The target is a bacterial tail assembly chaperone, or possibly a single domain of one.

Target sequence: MSKVIDLGVLVKESLEFVVPNGDKFVIPGNISTIFTMKLSKYQQEIGELEDNEKAINTMKTMVLDILSLDKNQTVDMNYIDTNLDDLRFLKAIIESMMEHIRDISKDPN

The binding site was mostly helical. One side comprised the target's residues from Gln43 to Met59, including a loop at Leu49 and Glu50. The other ran from Leu87 to Glu95 and mixed hydrophobic side chains with the charged Arg88, Lys91 and Glu95. The design work began from a minibinder of 65 residues.

Starting binder sequence: MREELRRLYRKFRERAEDFARYNDSSLLAILYRDVENGNESPSVLAIFRILYNIYLEKKAEEEAA

Backbone model:
């Protein structure tokens, strides 16, 4: 008999984005530490950038990396520029992902 | 809240009709609600800066015409 530690109980609900074109992206309920640190670095960058183009491109790069977490999808910057070039969409995706990461980090009772 | 975010929020609220002329009112409403609910995220600050720069640009173009 072996001692079983089921890491699956630590995995939270997936986060799903539905794009206006009908595409869906499913973000898993477990996010790597390295990816979380990468998002924190992006957040620092966009808080310091004064140039509109650089700030928008950084937000688009964040969204590209977030949507790329769905292993069943292939996405590139052209997809973002074509389908998600709207500050409301970019903001919603970024803030929903940051909330998702916070929810993953919450202790169960 | 960051001090810069509070200064930008105050500027926007003092001239709300001017900013609504040059910027998407749906986005502005989202941003105002964010700040009023205590959202100090860098994304909120970045978007306020983007819209402020758009306002300055549009206003300068109007004055030159």
């Amino acid at each position: 008999m072996s001692k079983v530690i089921d890491l699956g109980v630590l995995v939270k609900e997936s986060l799903e984005f539905v794009v206006p074109n009908g595409d869906k992206f499913v973000i898993p309920g477990n996010i790597s530490t390295i990816f979380t640190m990468k998002l924190s670095k992006y957040q620092q960058e966009i808080g310091e950038l004064e140039d509109n183009e650089k700030a928008i491109n950084t937000m688009k790069t964040m969204v590209l990396d977030i949507l790329s977490l769905d292993k069943n999808q292939t996405v590139d910057m052209n997809y973002i520029d074509t389908n998600l070039d709207d500050l409301r969409f970019l903001k919603a995706i970024i803030e929903s992902m940051m909330e998702h990461i916070r929810d993953i980090s919450k202790d169960p009772n | 809240m960051r001090e810069e975010l509070r200064r930008l929020y105050r500027k926007f609220r003092e001239r709300a009709e001017d900013f609504a002329r040059y910027n998407d009112s749906s986005l502005l409403a989202i941003l105002y609600r964010d700040v009023e609910n205590g959202n100090e995220s860098p994304s909120v600050l970045a978007i306020f800066r983007i819209l402020y720069n758009i306002y300055l640009e549009k206003k300068a173009e109007e004055e030159a015409a």

The binder's third helix lay against the target's Leu87, Arg88 and Lys91, while its fourth helix reached across both sides of the site. All structures and effects described here were computed by prediction, and none was measured. Each round tested one or two changes against the working design, meaning the best design up to that point.

## Round 1: position 47

Changing isoleucine 47 to leucine, in the binder's fourth helix, was predicted to be neutral. Isoleucine had packed against the target's Met59 and Lys91. Leucine kept both and reached the target's Leu87, which the binder's Ile50 stopped touching. The two isomers are similarly hydrophobic, and either shape seemed to fit. The working design kept isoleucine.

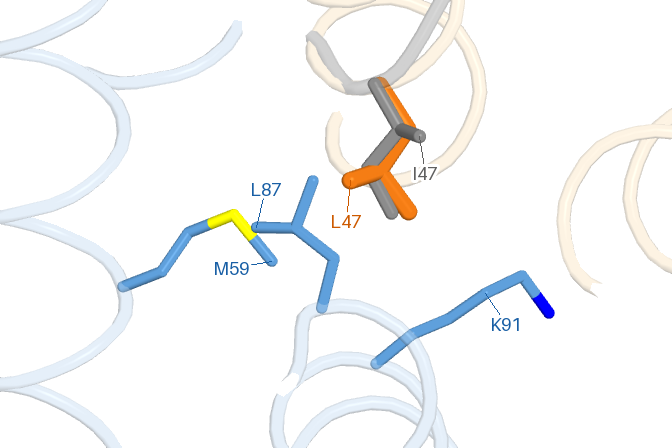
Isoleucine 47 to leucine beside the target's Met59, Leu87 and Lys91, with the old side chain gray, the new one orange and target residues blue. Each close-up shows one of several predicted models, with close polar atoms joined by dashes; the text counts only contacts that most of the models share.

## Round 2: position 53

With asparagine 53 changed to methionine, further along the same helix, predicted affinity fell. Asparagine had hydrogen-bonded to the target's Asn52 and to the backbone of its Glu50. Methionine, which has no amide to make such bonds, only grazed Asn52. The binder's Ala46 and Ile50 also lost contacts, suggesting that the asparagine helped seat the helix. The change was dropped.

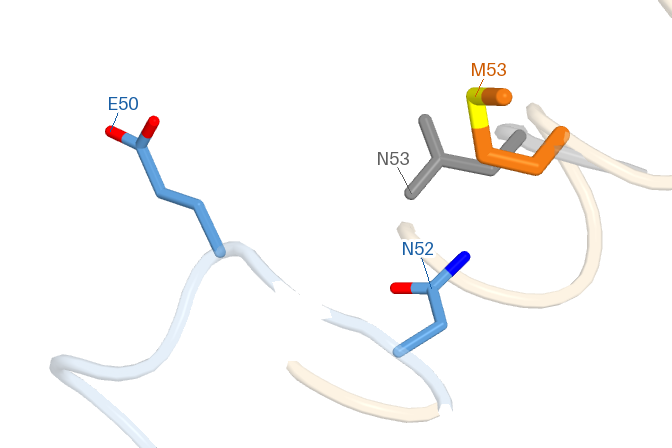
Asparagine 53 to methionine, with the target's Glu50 and Asn52.

## Round 3: position 43

Serine 43 to leucine, near the start of the binder's fourth helix, was predicted to be beneficial. Serine had made a hydrogen bond to the target's Gln43. Leucine instead packed against the target's Met59, Lys91, Ile94 and Glu95. Even charged residues such as lysine and glutamate have carbon stems that can shelter a hydrophobic neighbor.

Elsewhere, the binder's Asp24 gained a salt bridge to the target's Arg88, while the binder's Ser41 lost its hydrogen bond to the target's Glu95. The added hydrophobic burial probably outweighed the lost bonds. Leu43 entered the working design and was present from then on, unless a round replaced it.

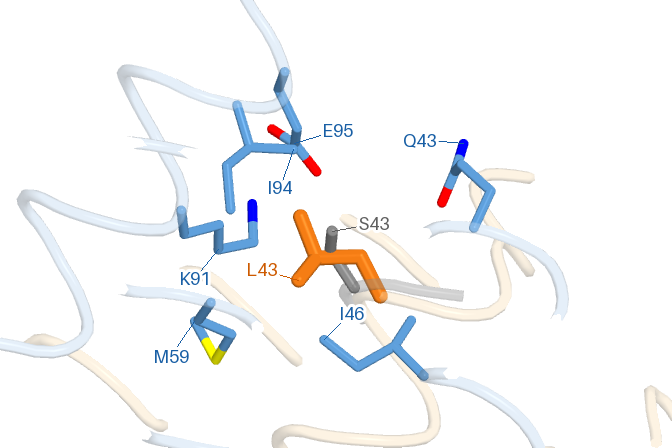
Serine 43 to leucine among the target's Gln43, Ile46, Met59, Lys91, Ile94 and Glu95.

## Round 4: positions 46 and 49

Alanine 46 to valine and arginine 49 to tryptophan, both in the binder's fourth helix, together had a large negative predicted effect. Valine rested against the target's Ile46, as alanine had. Arginine had donated hydrogen bonds to the backbone of the target's Gly47 and Leu49, whereas tryptophan merely brushed its Asn52. Those lost bonds were a plausible cause, although this round alone could not separate the changes. Neither was kept.

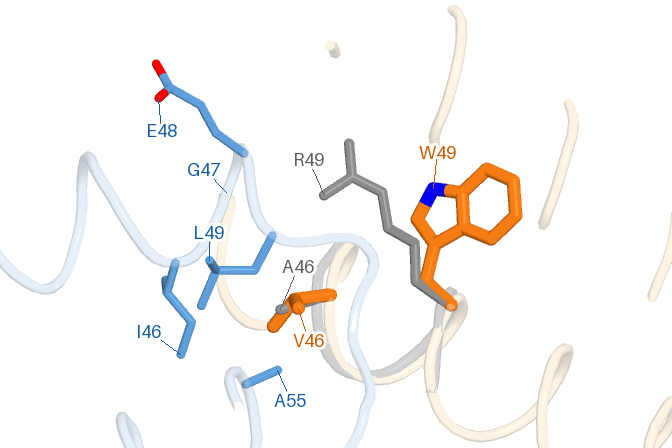
Alanine 46 to valine and arginine 49 to tryptophan, near the target's Ile46, Gly47, Glu48, Leu49 and Ala55.

## Round 5: positions 31 and 53

When leucine 31 was changed to histidine in the binder's third helix, and asparagine 53 to glycine in its fourth, predicted affinity fell sharply. Histidine still lay against the target's Lys91, as leucine had, but the binder's neighboring Ile30 lost its packing on the target's Arg88 and Lys91. Glycine gave up the asparagine's hydrogen bonds to the target's Glu50 and Asn52, and it also tends to weaken helices. Either change could have contributed, and both were discarded.

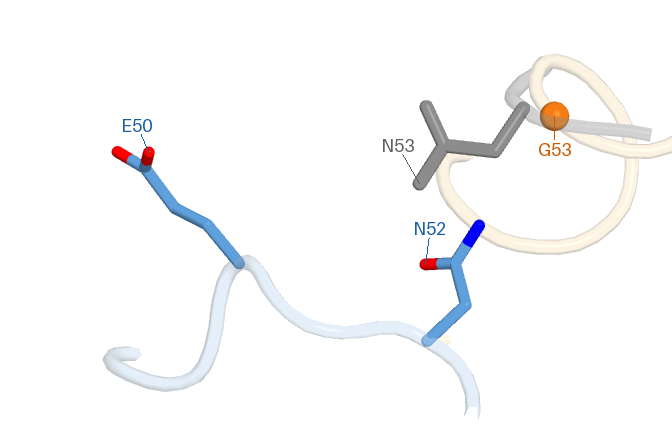
Asparagine 53 to glycine, with the target's Glu50 and Asn52.

## Round 6: position 46

The predicted effect of alanine 46 to methionine was negative. The longer side chain reached beyond the target's Ile46 to its Ala55 and Met59. However, the binder's Arg49 lost its bond to the backbone of the target's Leu49, and the salt bridge from the binder's Asp24 disappeared. Making room for methionine may have shifted the binder, so that new contacts came at the expense of existing ones. Alanine stayed.

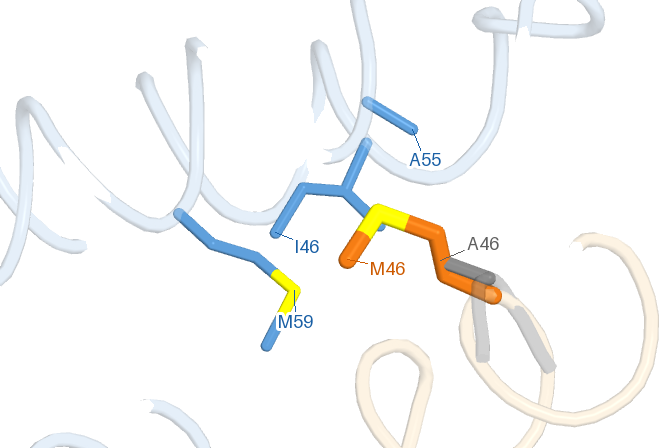
Alanine 46 to methionine beside the target's Ile46, Ala55 and Met59.

## Round 7: position 46

Tested alone, alanine 46 to valine left predicted affinity about the same. Valine packed on the target's Ile46 just as alanine did, so a modest increase in size appeared tolerable. This pointed to tryptophan 49, by itself or in combination with valine, as the source of the loss in round 4. The working design was unchanged.

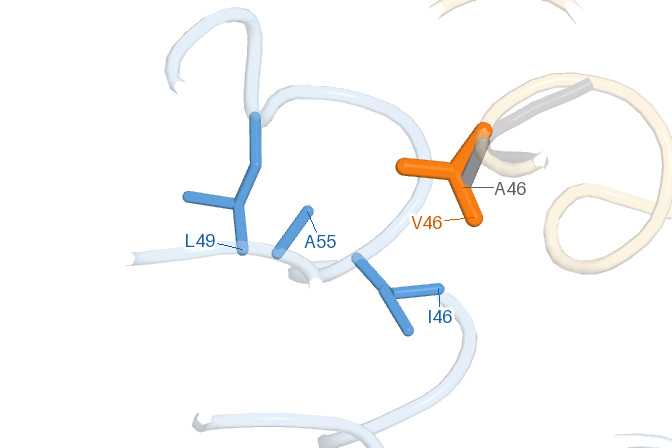
Alanine 46 to valine near the target's Ile46, Leu49 and Ala55.

## Round 8: position 42

Proline 42 to alanine, at the start of the binder's fourth helix, was predicted to be neutral. In the working design, proline only skimmed the target's Gln43, Ile46 and Gly47, and alanine did the same. Both residues are comfortable in the first turn of a helix, and the interface seemed to ask little of either. Proline was retained.

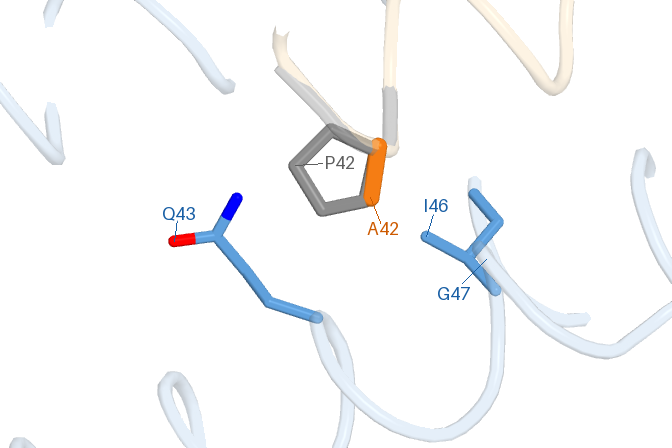
Proline 42 to alanine near the target's Gln43, Ile46 and Gly47.

## Round 9: position 46

Alanine 46 to tyrosine was predicted to be strongly deleterious. The ring touched the target's Gln43 and Gly47 as well as Ile46. Meanwhile, the binder's Arg49 lost its bond to the target's Leu49, and the binder's Ile50 came away from the target's Leu87.

The series at this position suggested a size limit. Valine was tolerated, flexible methionine carried a predicted cost, and bulky, rigid tyrosine carried a larger one. Alanine again remained in place.

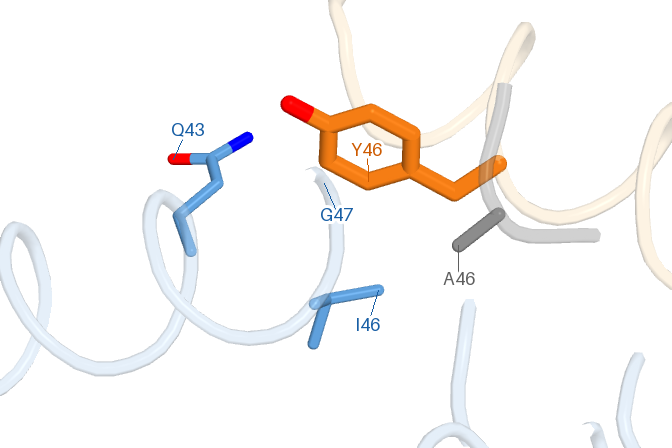
Alanine 46 to tyrosine beside the target's Gln43, Ile46 and Gly47.

## Round 10: positions 43 and 50

Predicted affinity dropped steeply with leucine 43 to alanine and isoleucine 50 to valine, both in the binder's fourth helix. Alanine lost the leucine's packing against the target's Met59, Lys91, Ile94 and Glu95. Valine, one carbon shorter than isoleucine, kept the backbone hydrogen bond to the target's Asn52 and still packed on Asn52 and Ile56, but no longer on Ala55 or Leu87. Both changes removed hydrophobic contact, and their shares of the loss could not be separated. The pair was rejected.

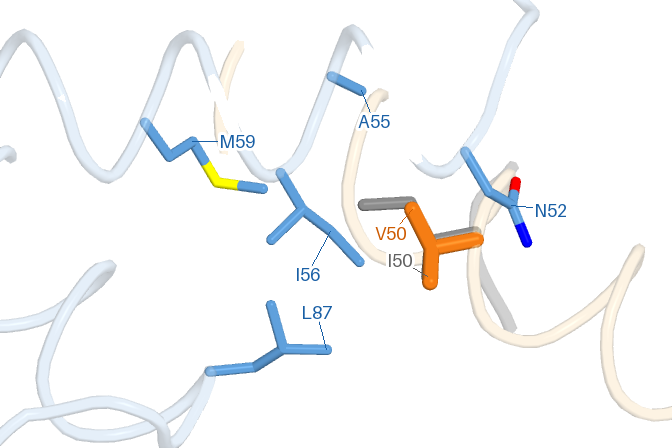
Isoleucine 50 to valine among the target's Asn52, Ala55, Ile56, Met59 and Leu87.

## Round 11: position 34

Aspartate 34 to glutamate, in the binder's third helix, had a negative predicted effect. Both acids formed a salt bridge with the target's Lys91 and sat near the like charge of its Glu95. Glutamate even added packing against the lysine, so the contacts did not explain the loss. The working design kept aspartate.

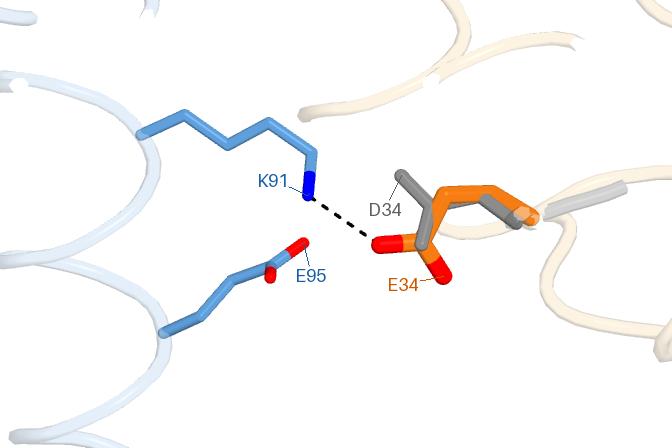
Aspartate 34 to glutamate, with the target's Lys91 and Glu95.

## Round 12: position 50

Changing isoleucine 50 to phenylalanine caused a large fall in predicted affinity. The ring still met the target's Ile56 and Leu87, but the packing on its Asn52 and Ala55 was gone, as was the backbone hydrogen bond to Asn52. The binder's Asn53 also lost its bond to the target's Glu50. Both side chains are hydrophobic, so shape was the likely problem, with the broad ring holding the helix away from its polar partners. Isoleucine was retained.

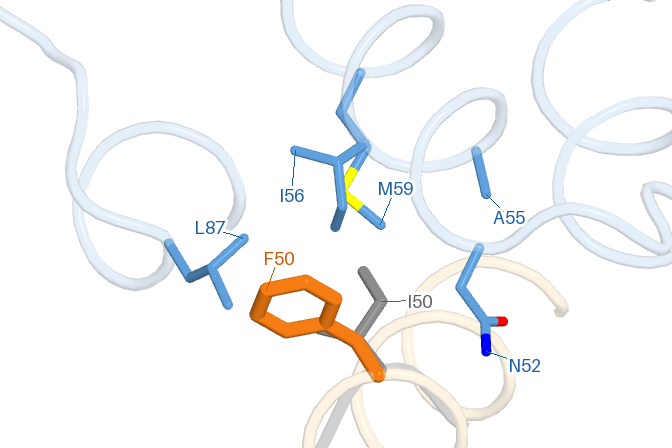
Isoleucine 50 to phenylalanine among the target's Asn52, Ala55, Ile56, Met59 and Leu87.

## Round 13: positions 44 and 50

The combination of valine 44 to alanine and isoleucine 50 to threonine, in the binder's fourth helix, was predicted to be severely deleterious. The binder could not be placed reliably on the target, so no new contacts could be read. Valine had been only marginally in touch with the target's Lys91 and Glu95, whereas isoleucine was central to the interface. A smaller, polar threonine plausibly suited that hydrophobic spot poorly, though alanine might also have disturbed the binder's own fold. Neither change was adopted.

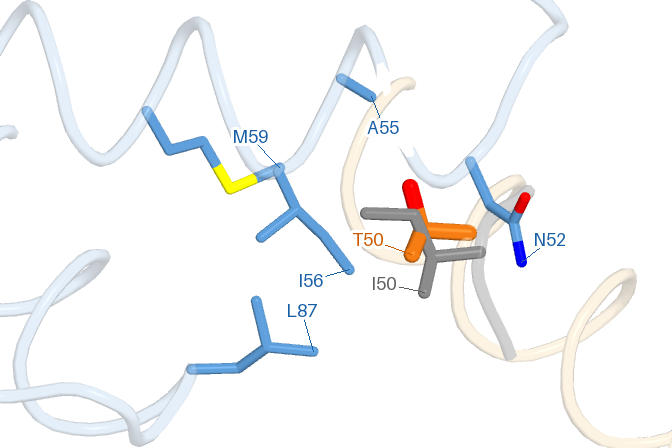
Isoleucine 50 to threonine, with the target's Asn52, Ala55, Ile56, Met59 and Leu87.

## Round 14: position 30

For isoleucine 30 to leucine, in the binder's third helix, the predicted effect was negligible. Isoleucine had packed against the target's Arg88 and Lys91, while leucine only grazed Arg88. The binder's Leu31 also lost contact with Lys91, and its Ser26 gained a hydrogen bond to Arg88. Either this packing contributed little or the new bond made up for it. The working design stayed as it was.

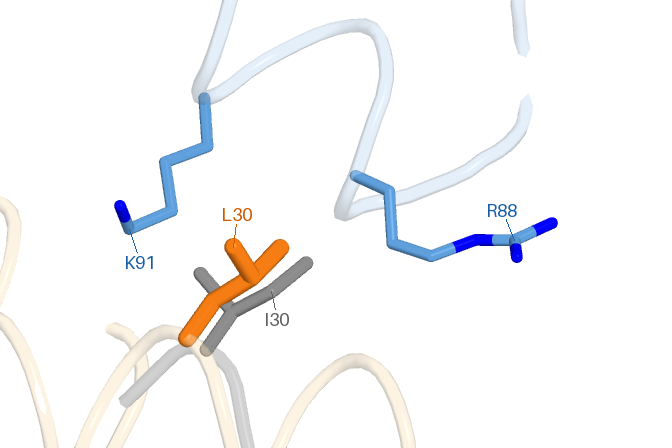
Isoleucine 30 to leucine beside the target's Arg88 and Lys91.

## Round 15: positions 49 and 50

Arginine 49 to valine, paired with isoleucine 50 to glutamine, lowered predicted affinity greatly. The prediction gave no trustworthy arrangement of the complex. On chemical grounds, valine's side chain could not replace the arginine's hydrogen bonds to the backbone of the target's Gly47 and Leu49. Glutamine would bring a polar amide to where isoleucine had met the target's Ala55, Ile56 and Leu87. Either could have been damaging, and both were set aside.

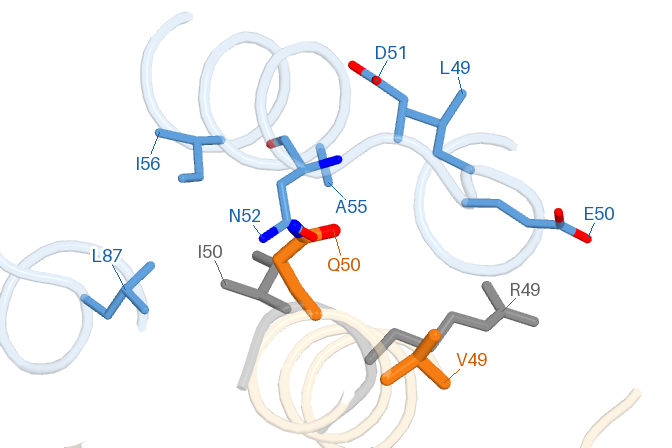
Arginine 49 to valine and isoleucine 50 to glutamine, laid onto the working design's pose near the target's Leu49 to Asn52, Ala55, Ile56 and Leu87.

## Round 16: positions 24 and 27

Aspartate 24 to glutamate, in a binder loop, and leucine 27 to tyrosine, in the third helix, had a strongly negative predicted effect. Aspartate had formed a salt bridge with the target's Arg88, but glutamate found no stable partner. Tyrosine kept the leucine's packing on the target's Leu87 and Arg88 and added a hydrogen bond to its Asp86. The lost salt bridge or the ring's bulk may have mattered, but the contacts did not clearly account for so large a fall. The pair was not kept.

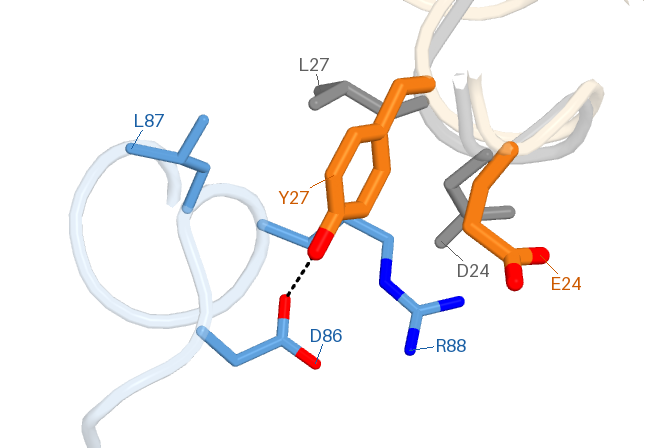
Aspartate 24 to glutamate and leucine 27 to tyrosine, with the target's Asp86, Leu87 and Arg88.

## Round 17: positions 39 and 50

With asparagine 39 to glutamine, in the loop before the binder's fourth helix, and isoleucine 50 to phenylalanine, predicted affinity fell a long way. Glutamine did not keep the asparagine's hydrogen bond to the target's Glu95. Phenylalanine packed on the target's Asn52, Ile56 and Leu87, but the backbone bond to Asn52 was again missing, as was the bond from the binder's Asn53 to the target's Glu50. Phenylalanine alone had produced a large loss in round 12, so the glutamine's own effect remained unknown. Both were dropped.

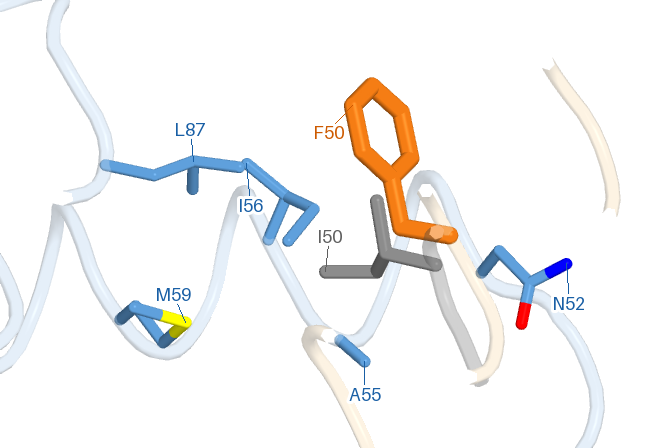
Isoleucine 50 to phenylalanine, with the target's Asn52, Ala55, Ile56, Met59 and Leu87.

## Round 18: positions 26 and 54

Serine 26 to aspartate, in the binder's third helix, and isoleucine 54 to arginine, in its fourth, were together predicted to be beneficial. Serine had made only slight contact with the target's Arg88, whereas the negatively charged aspartate formed a salt bridge with it. Isoleucine had brushed the target's Asn52, and arginine lay just as lightly against Asn52, Ile56 and Leu87. The salt bridge was the more obvious explanation, but neither change was tested alone. Both joined the working design.

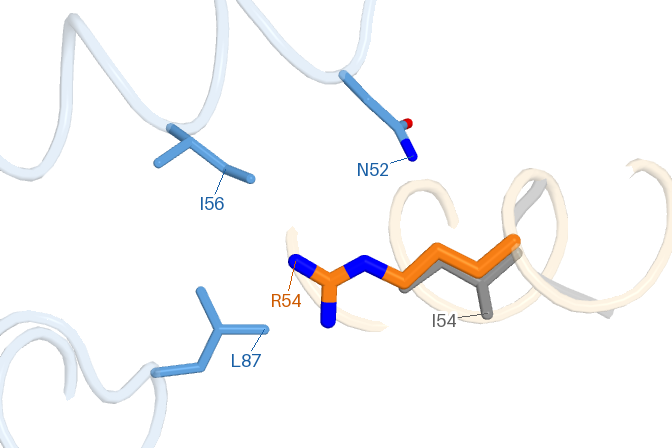
Isoleucine 54 to arginine near the target's Asn52, Ile56 and Leu87.

## What the target wants from a binder

The best design carried serine 43 to leucine, serine 26 to aspartate and isoleucine 54 to arginine. Its predicted affinity was far above that of the starting design, and its interface was modelled with confidence.

Final binder sequence: MREELRRLYRKFRERAEDFARYNDSDLLAILYRDVENGNESPLVLAIFRILYNRYLEKKAEEEAA

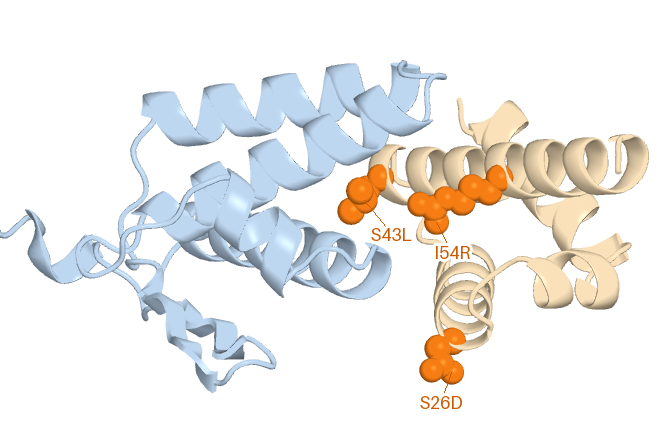
The whole final complex, with the target pale blue, the binder pale orange and side chains that differ from the start as orange spheres.

The predictions favored medium-sized aliphatic side chains along the binder's fourth helix. Leu43 covered the target's Met59 and Ile94, with isoleucine or leucine beside it at position 47. Ile50 fitted against the target's Ala55, Ile56 and Leu87, and every variant that replaced it did much worse, although only phenylalanine was tested alone. Position 46 was best kept small, as alanine or valine.

Around this core, the predictions favored polar side chains with specific partners. The binder's Arg49 and Asn53 bonded to the target's backbone in and beside its loop, with Asn53 also engaging the target's Asn52. The binder's Asp34 paired with the target's Lys91 and was preferred to glutamate. Asp26, introduced together with Arg54, paired with the target's Arg88. Binder positions 30 and 42 tolerated the substitutions tried.

The predictions argued against long or aromatic side chains at binder position 46, an aromatic ring at 50, and giving up the hydrogen-bonding groups at 49 and 53. Added contacts did not guarantee a predicted gain, particularly when a larger side chain displaced the hydrogen bonds of its neighbors.